# Changing a minibinder against a Pseudoalteromonas DUF3718 protein

A phenylalanine stood out from one of the target's helices, its ring surrounded by isoleucine, leucine and phenylalanine side chains from a 94-residue minibinder. The target was a DUF3718 domain-containing protein from Pseudoalteromonas. Every structure and binding outcome here was computed, and none has been checked by experiment.

Target sequence: MKYLAVPLLLISLGTQSQESEAEVLDKYVEIQQHSFLAAHLDDKCKFLSSSDRLLLDQAIKALGDEITLHPLNKVKSLGNPFLSATMKERAELYHCDEGVETYVQSKIDIAKIILKHYQ

Starting binder: PVRIPRSELSDEERENFAEALRENGGMSDEEIERFLAEDEIVRALTIEEPGDEQRFTFYDADGNPVLSGTLRFEPADPDDPNSPPASAKTEYDN

Predicted complex (target, then binder):
Amino acid sequence: MKYLAVPLLLISLGTQSQESEAEVLDKYVEIQQHSFLAAHLDDKCKFLSSSDRLLLDQAIKALGDEITLHPLNKVKSLGNPFLSATMKERAELYHCDEGVETYVQSKIDIAKIILKHYQ
Amino acid sequence: PVRIPRSELSDEERENFAEALRENGGMSDEEIERFLAEDEIVRALTIEEPGDEQRFTFYDADGNPVLSGTLRFEPADPDDPNSPPASAKTEYDN
Repeated sequence: MKYLAVPLLLISLGTQSQESEAEVLDKYVEIQQHSFLAAHLDDKCKFLSSSDRLLLDQAIKALGDEITLHPLNKVKSLGNPFLSATMKERAELYHCDEGVETYVQSKIDIAKIILKHYQ
Repeated sequence: PVRIPRSELSDEERENFAEALRENGGMSDEEIERFLAEDEIVRALTIEEPGDEQRFTFYDADGNPVLSGTLRFEPADPDDPNSPPASAKTEYDN
């Protein structure tokens, strides 16, 4: 399975065939949450190179802006500062081990997809 | 608890939050206006372990809960609660 835009793939494979635009937006918010968590884990554990961290930060901003401006977002996002703070609190519960490093590193490929898509 | 200055929210984020308060918190326009006029927005979070669901609650200036929900994570390895999540989802209370 090729790495399609995550929202389109998740609509087709992970949900009912009649997934609403609101459910698609839920998946965008899930990707945003993972990206915030990865950034805070990098703050704690220093897994990423500076260039990879910059890509992640740029993708977080692009996705956050898209979600915030989405016409259906009125009930799906509390605002980027609250989501970021939530993920920071969660990041404090993880140990800096190889599994967490693999998770964080995997978000760089996602970040590249985001930047290409929202370019 | 997390305290976020009102000024850290963009106009669009404030409008989105107002709608969340209306739709999911059941607040009137007057109550929303009063809540968003506060200098800081206060949120409590409950989590003890990486595998736990994460509950959040926003409070007004009087300490009343006004919007709450759950952030659910599924660990990638169900036998290792410290494994990073495979999925994450936010659900508001009714």

That phenylalanine was target F82, and the binder met it with I4, L9, I41 and F58. The binder's first helix ran past target T68, L69, K74, V75 and N80, while its strands covered target L78, T86, M87 and R90. A late loop and the last strand reached target E30, Q33, H34 and Y103. A script chose the changes, and each mutant was made from and compared with the best design so far, called the reference.

1. I'd call A20L/A88I a predicted winner for binding, by a large margin. In the binder's helix, A20 had only grazed target K74 and V75, whereas leucine rested against V75 and made a backbone hydrogen bond with K74. On the last strand, I88 kept the backbone bond to target E30 and added packing against Q33, H34 and M87. Binder K89 also gained a salt bridge to target E30. The larger side chains probably filled space that alanine had left empty, though their contributions could not be separated. This mutant became the reference.

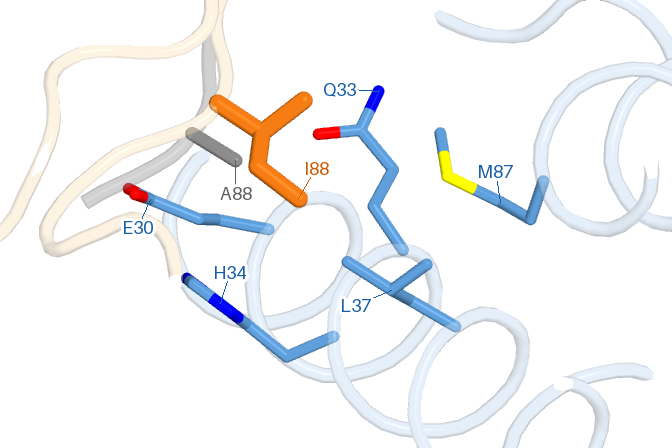
A88I is shown with the old side chain in gray, the new one in orange, and target E30, Q33, H34, L37 and M87 in blue. Here and below, any dashes link polar atoms that lie close in one sampled model; the text counts only contacts that most of the models share.

2. For Q54V/I88L, predicted binding deteriorated. On the binder's third strand, valine lost the contact that Q54 had made with target R90. L88 added a backbone bond to target Q33 but no longer lay against M87. Either loss could have mattered, and neither change was kept.

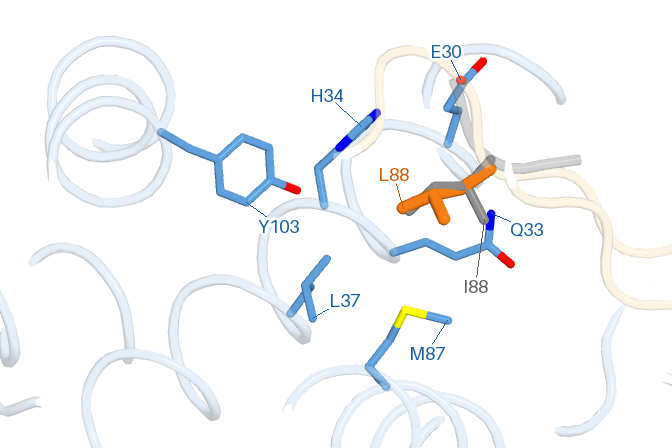
I88L is shown among target E30, Q33, H34 and M87.

3. It would seem that P50F left predicted affinity about where it was. This binder loop proline had no consistent contact in the reference, and phenylalanine only brushed target L93 and H95. The ring presumably buried too little surface to help, and the proline stayed.

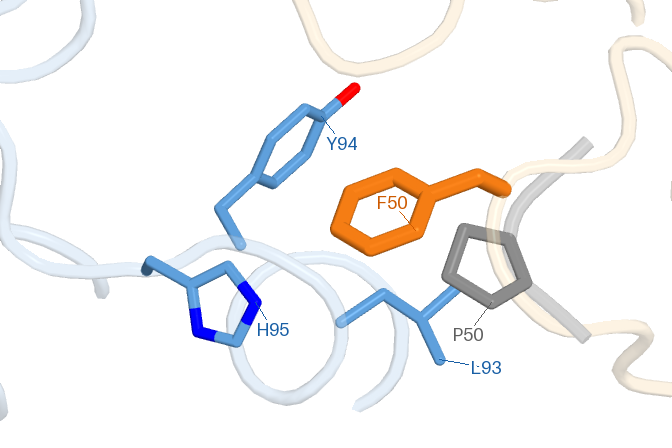
P50F is shown beside target L93, Y94 and H95.

4. The F73Q mutant was predicted to be a far weaker binder than the reference. On the fourth strand, F73 had lain against target M87 and R90. Glutamine kept the R90 contact and hydrogen-bonded to target Y94, but gave up M87. Elsewhere, binder E13 lost a bond to target N80. The new polar contact was apparently a poor substitute for an aromatic ring against methionine, and the change was dropped.

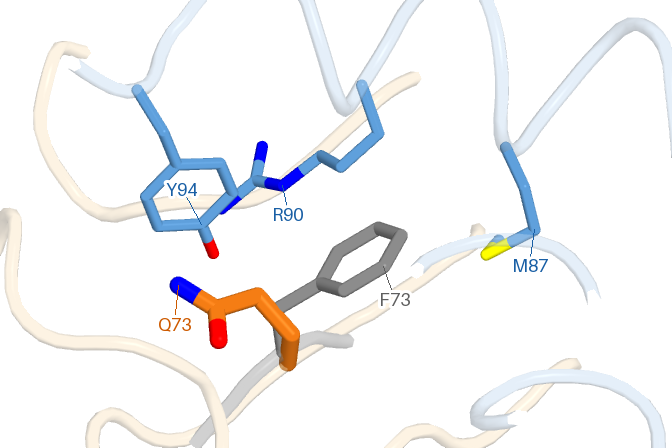
F73Q is shown with target M87, R90 and Y94.

5. As far as predicted binding went, E13S/Y92W was severely detrimental. Binder E13, in the helix, had hydrogen-bonded to the backbone and side chain of target N80, and Y92, on the last strand, had covered target L78. The mutant could not be placed reliably on the target and was discarded. Serine may have been too short or tryptophan too bulky, but no dependable contacts were available to settle it.

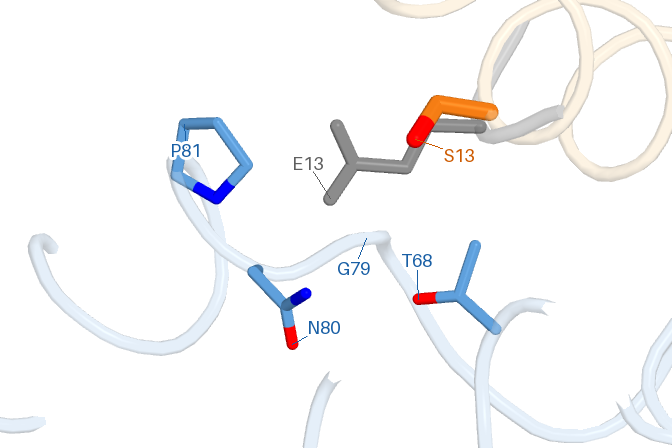
E13S is laid onto the earlier design's pose, near target T68, G79, N80 and P81.

6. I'd call N16D/G51A a heavy loser for predicted binding. In the binder's helix, N16 had bonded to the backbone of target T68 and leaned on K74, while the backbone of loop residue G51 had bonded to target R90. No trustworthy bound arrangement emerged. Aspartate lacks asparagine's hydrogen bond donor, which offered one possible reason, though the glycine change could also have contributed. The reference stood.

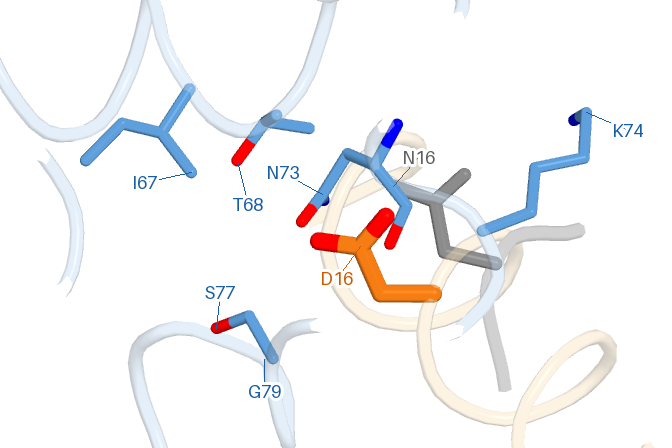
N16D is laid onto the earlier design's pose, near target T68, N73, K74 and S77.

7. For P85D, modelled binding deteriorated sharply. The binder's loop proline had nestled against target H34, L37 and Y103, whereas aspartate only skimmed H34 and Y103. Neighboring binder P84 lost target G99 and V100, and binder T90 lost its bond to target Q33. A charge probably suited this largely hydrophobic patch badly, and removing proline may have loosened the loop. P85 was retained.

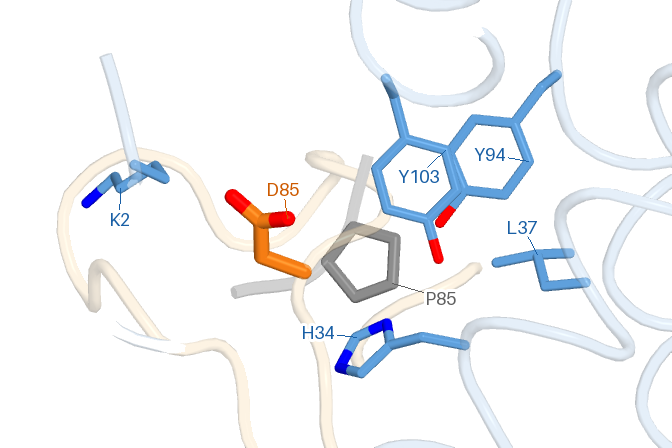
P85D is shown with target H34, L37, Y94 and Y103.

8. It would seem that E12I left computed affinity much lower. This binder helix position kept its contact with target L69 and added T68, but adjacent binder E13 lost its bond to the backbone of target N80. A beta-branched residue may have disturbed the helix, although the contacts hardly explained so large a drop. The glutamate stayed.

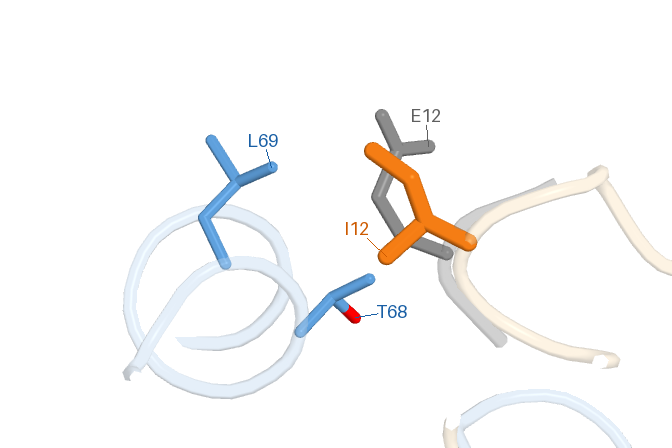
E12I is shown beside target T68 and L69.

9. The I4W/I88Y mutant was expected to bind far more weakly than the reference. On the binder's first strand, I4 had sat against target P81 and F82, while I88 had fitted against target Q33, H34 and M87. Large aromatic rings could have crowded either spot, but the modelled complex was too uncertain to show this. Both changes were set aside.

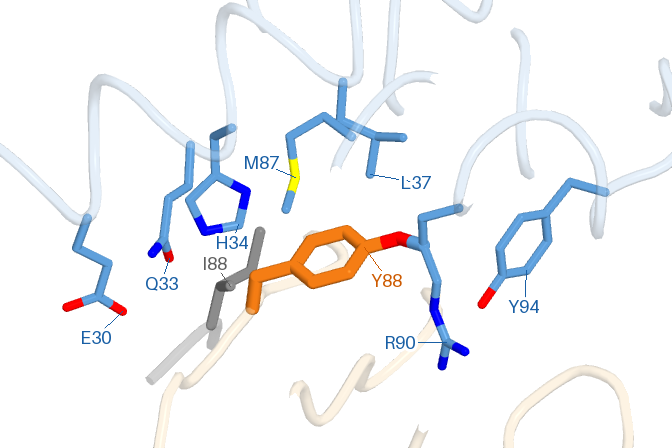
I88Y is shown with target E30, Q33, H34, M87, R90 and Y94.

10. As far as predicted binding went, N24H was beneficial. Asparagine at this binder helix position had made no lasting contact, and histidine just reached target V75. Binder F17 also settled against target F82. With so light a direct touch, the benefit may have come from how the helix sat as a whole. N24H was carried forward into the new reference.

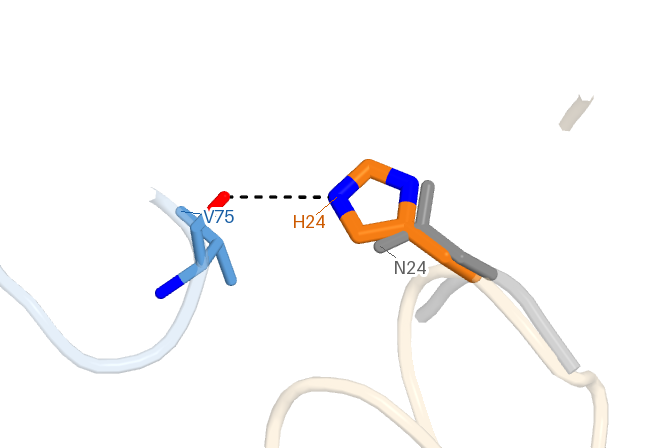
N24H is shown near target V75.

11. I'd call N16L a loser for modelled binding. Leucine traded the hydrogen bond to the backbone of target T68 for packing against N73 and S77. Binder L20 also lost its backbone bond to target K74, and binder F58 came away from target L78. Together with the earlier aspartate mutant, this suggested that the position favored a side chain able to donate a hydrogen bond. N16 remained.

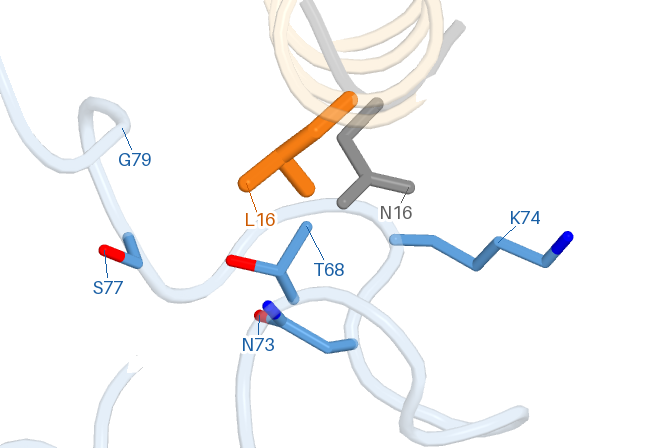
N16L is shown among target T68, N73, K74 and S77.

12. For I88W, predicted binding fell steeply. Tryptophan still touched target Q33, H34 and M87 and extended to R90, but the backbone bond to E30 disappeared. Among other losses, binder F73 parted from target M87. The big ring probably displaced its own strand and intruded on the space around F73. The reference kept its isoleucine.

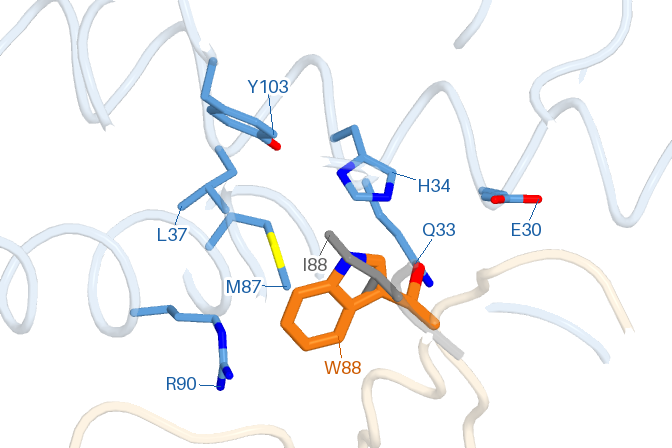
I88W is shown among target E30, Q33, H34, M87 and R90.

13. It would seem that A44D left predicted affinity far lower. Neither residue at this position on the binder's second strand made regular contact with the target, and the only loss was the packing of binder R43 against target T86. The contacts did not account for the size of the effect, though aspartate is a poor strand former and might have unsettled the binder's fold. The change was dropped.

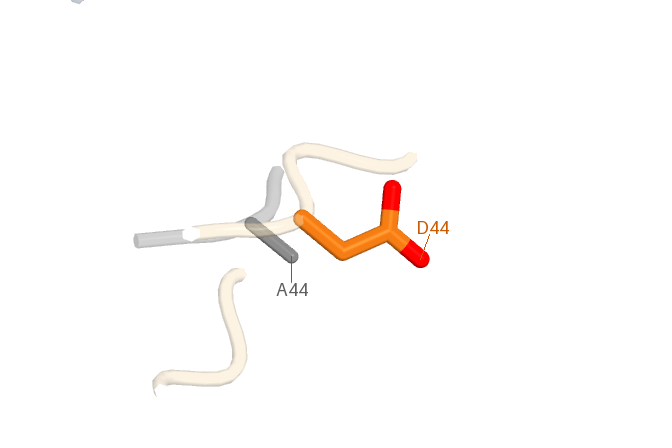
A44D is shown with no target residue close enough to be drawn.

14. The E13N/R43H mutant was computed to be a weaker binder than the reference. N13 kept the bond to the backbone of target N80 and touched P81, but lost the bond to the N80 side chain. On the second strand, H43 held on to target T86 while giving up arginine's contacts with F82 and its salt bridge to E89. The binder's helix also lost contacts with target T68, L69 and K74, so the cost could have arisen in either region. Neither change was adopted.

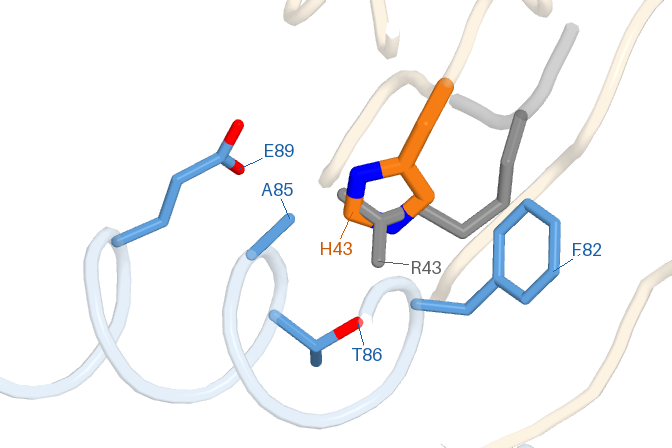
R43H is shown with target F82, A85, T86 and E89.

15. As far as modelled binding went, R43W/N82R was beneficial. Tryptophan gave up arginine's hydrogen bonds and salt bridge and lay against target F82 and A85. In the binder's late loop, N82 had grazed target Y94, and R82 made similarly faint contact with L93, Y94 and H95. Binder Q54 moved from target R90 to T86, and binder Y92 gained a bond to the backbone of target K76. Hydrophobic burial by W43 was a plausible reason, but neither change was tested alone. Both entered the reference.

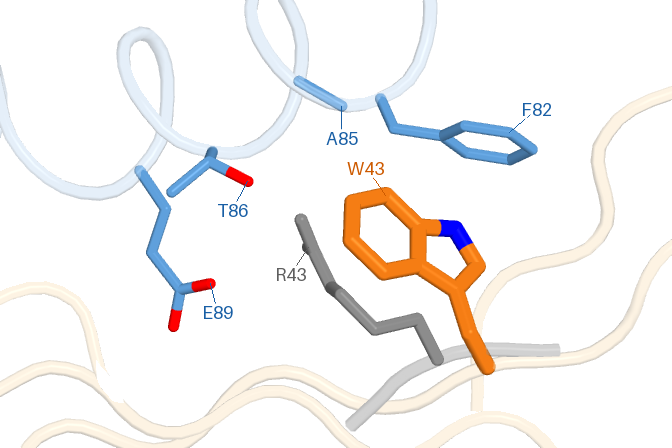
R43W is shown with target F82, A85, T86 and E89.

16. I'd call G51L neutral for predicted binding. The binder loop kept its backbone bond to target R90, leucine added contact with L93, and binder Q54 regained R90. As with P50F, reaching toward target L93 brought no clear return, perhaps because that edge was exposed to solvent. Glycine stayed, though the tolerance for leucine hinted that N16D had been the costlier half of N16D/G51A.

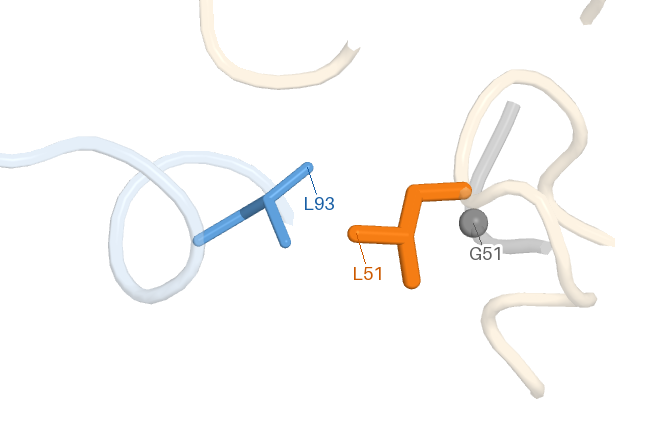
G51L is shown beside target L93.

17. For I88Y on its own, computed binding deteriorated greatly. Tyrosine reached target R90 but lost H34 and the backbone bond to E30, and binder F73 again parted from target M87. The resemblance to I88W supported the idea that this spot was too tight for a large aromatic ring. The mutant was discarded.

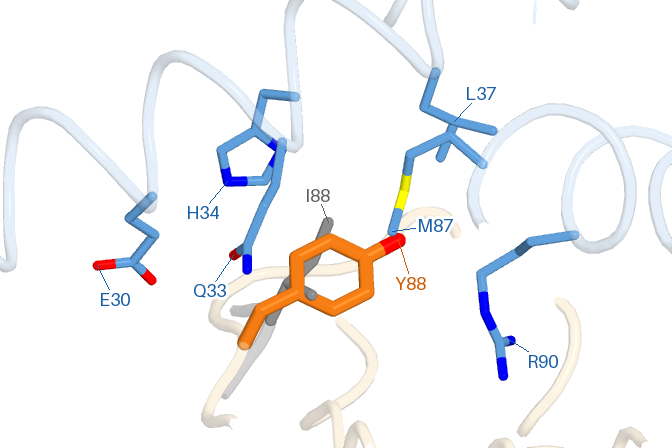
I88Y is shown among target E30, Q33, H34, L37, M87 and R90.

18. It would seem that L20Y/F73P left expected affinity much lower. Binder L20 had covered target V75 and L78, whereas tyrosine scarcely reached S77. P73 kept target R90 but lost M87. The whole binder shifted, shedding contacts with target L69, N80 and P81 and picking up others at F82 and R90. Proline may have distorted the strand, or tyrosine may have pushed the helix away. Neither was kept.

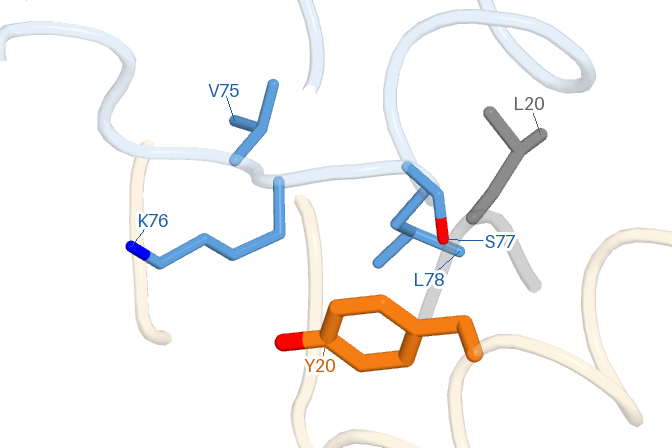
L20Y is shown with the old binder laid onto the new pose, near target V75, K76, S77 and L78.

The best design overall was mutant 15, which carried A20L/N24H/R43W/N82R/A88I and was predicted to bind far better than the starting binder, with a confidently modelled interface.

Final binder: PVRIPRSELSDEERENFAELLREHGGMSDEEIERFLAEDEIVWALTIEEPGDEQRFTFYDADGNPVLSGTLRFEPADPDDPRSPPASIKTEYDN

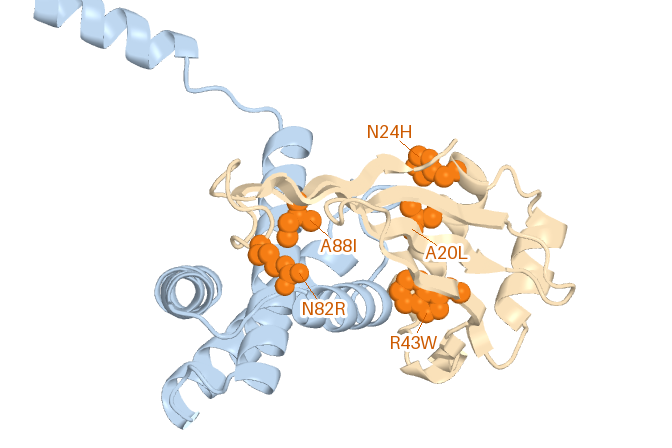
The whole final complex is shown with the target in pale blue, the binder in pale orange, and the side chains that differ from the start as orange spheres.

The predictions favored a binder that covered the target's hydrophobic patches with closely fitting side chains. Binder I4, L9, F17, I41, W43 and F58 gathered around target F82, and L20 covered target V75 and L78, with histidine preferred to asparagine at nearby position 24. Binder F73 and I88 shared target M87, while P85 sat against target H34, L37 and Y103. The gains from L20 with I88, and from W43 with R82, were seen only in pairs.

The favored designs also preserved particular polar contacts: binder E13 with target N80, the amide of binder N16 with the backbone of target T68, and the backbone of binder I88 with target E30. On the binder, the predictions argued against large aromatics at 88, glutamine at 73, aspartate at 44 or 85, isoleucine at 12 and leucine at 16, while extra hydrophobic bulk at 50 or 51 made little difference. They favored an aromatic ring at 73, a proline at 85 and a medium-sized, branched hydrophobic side chain at 88 that left the backbone hydrogen bond in place.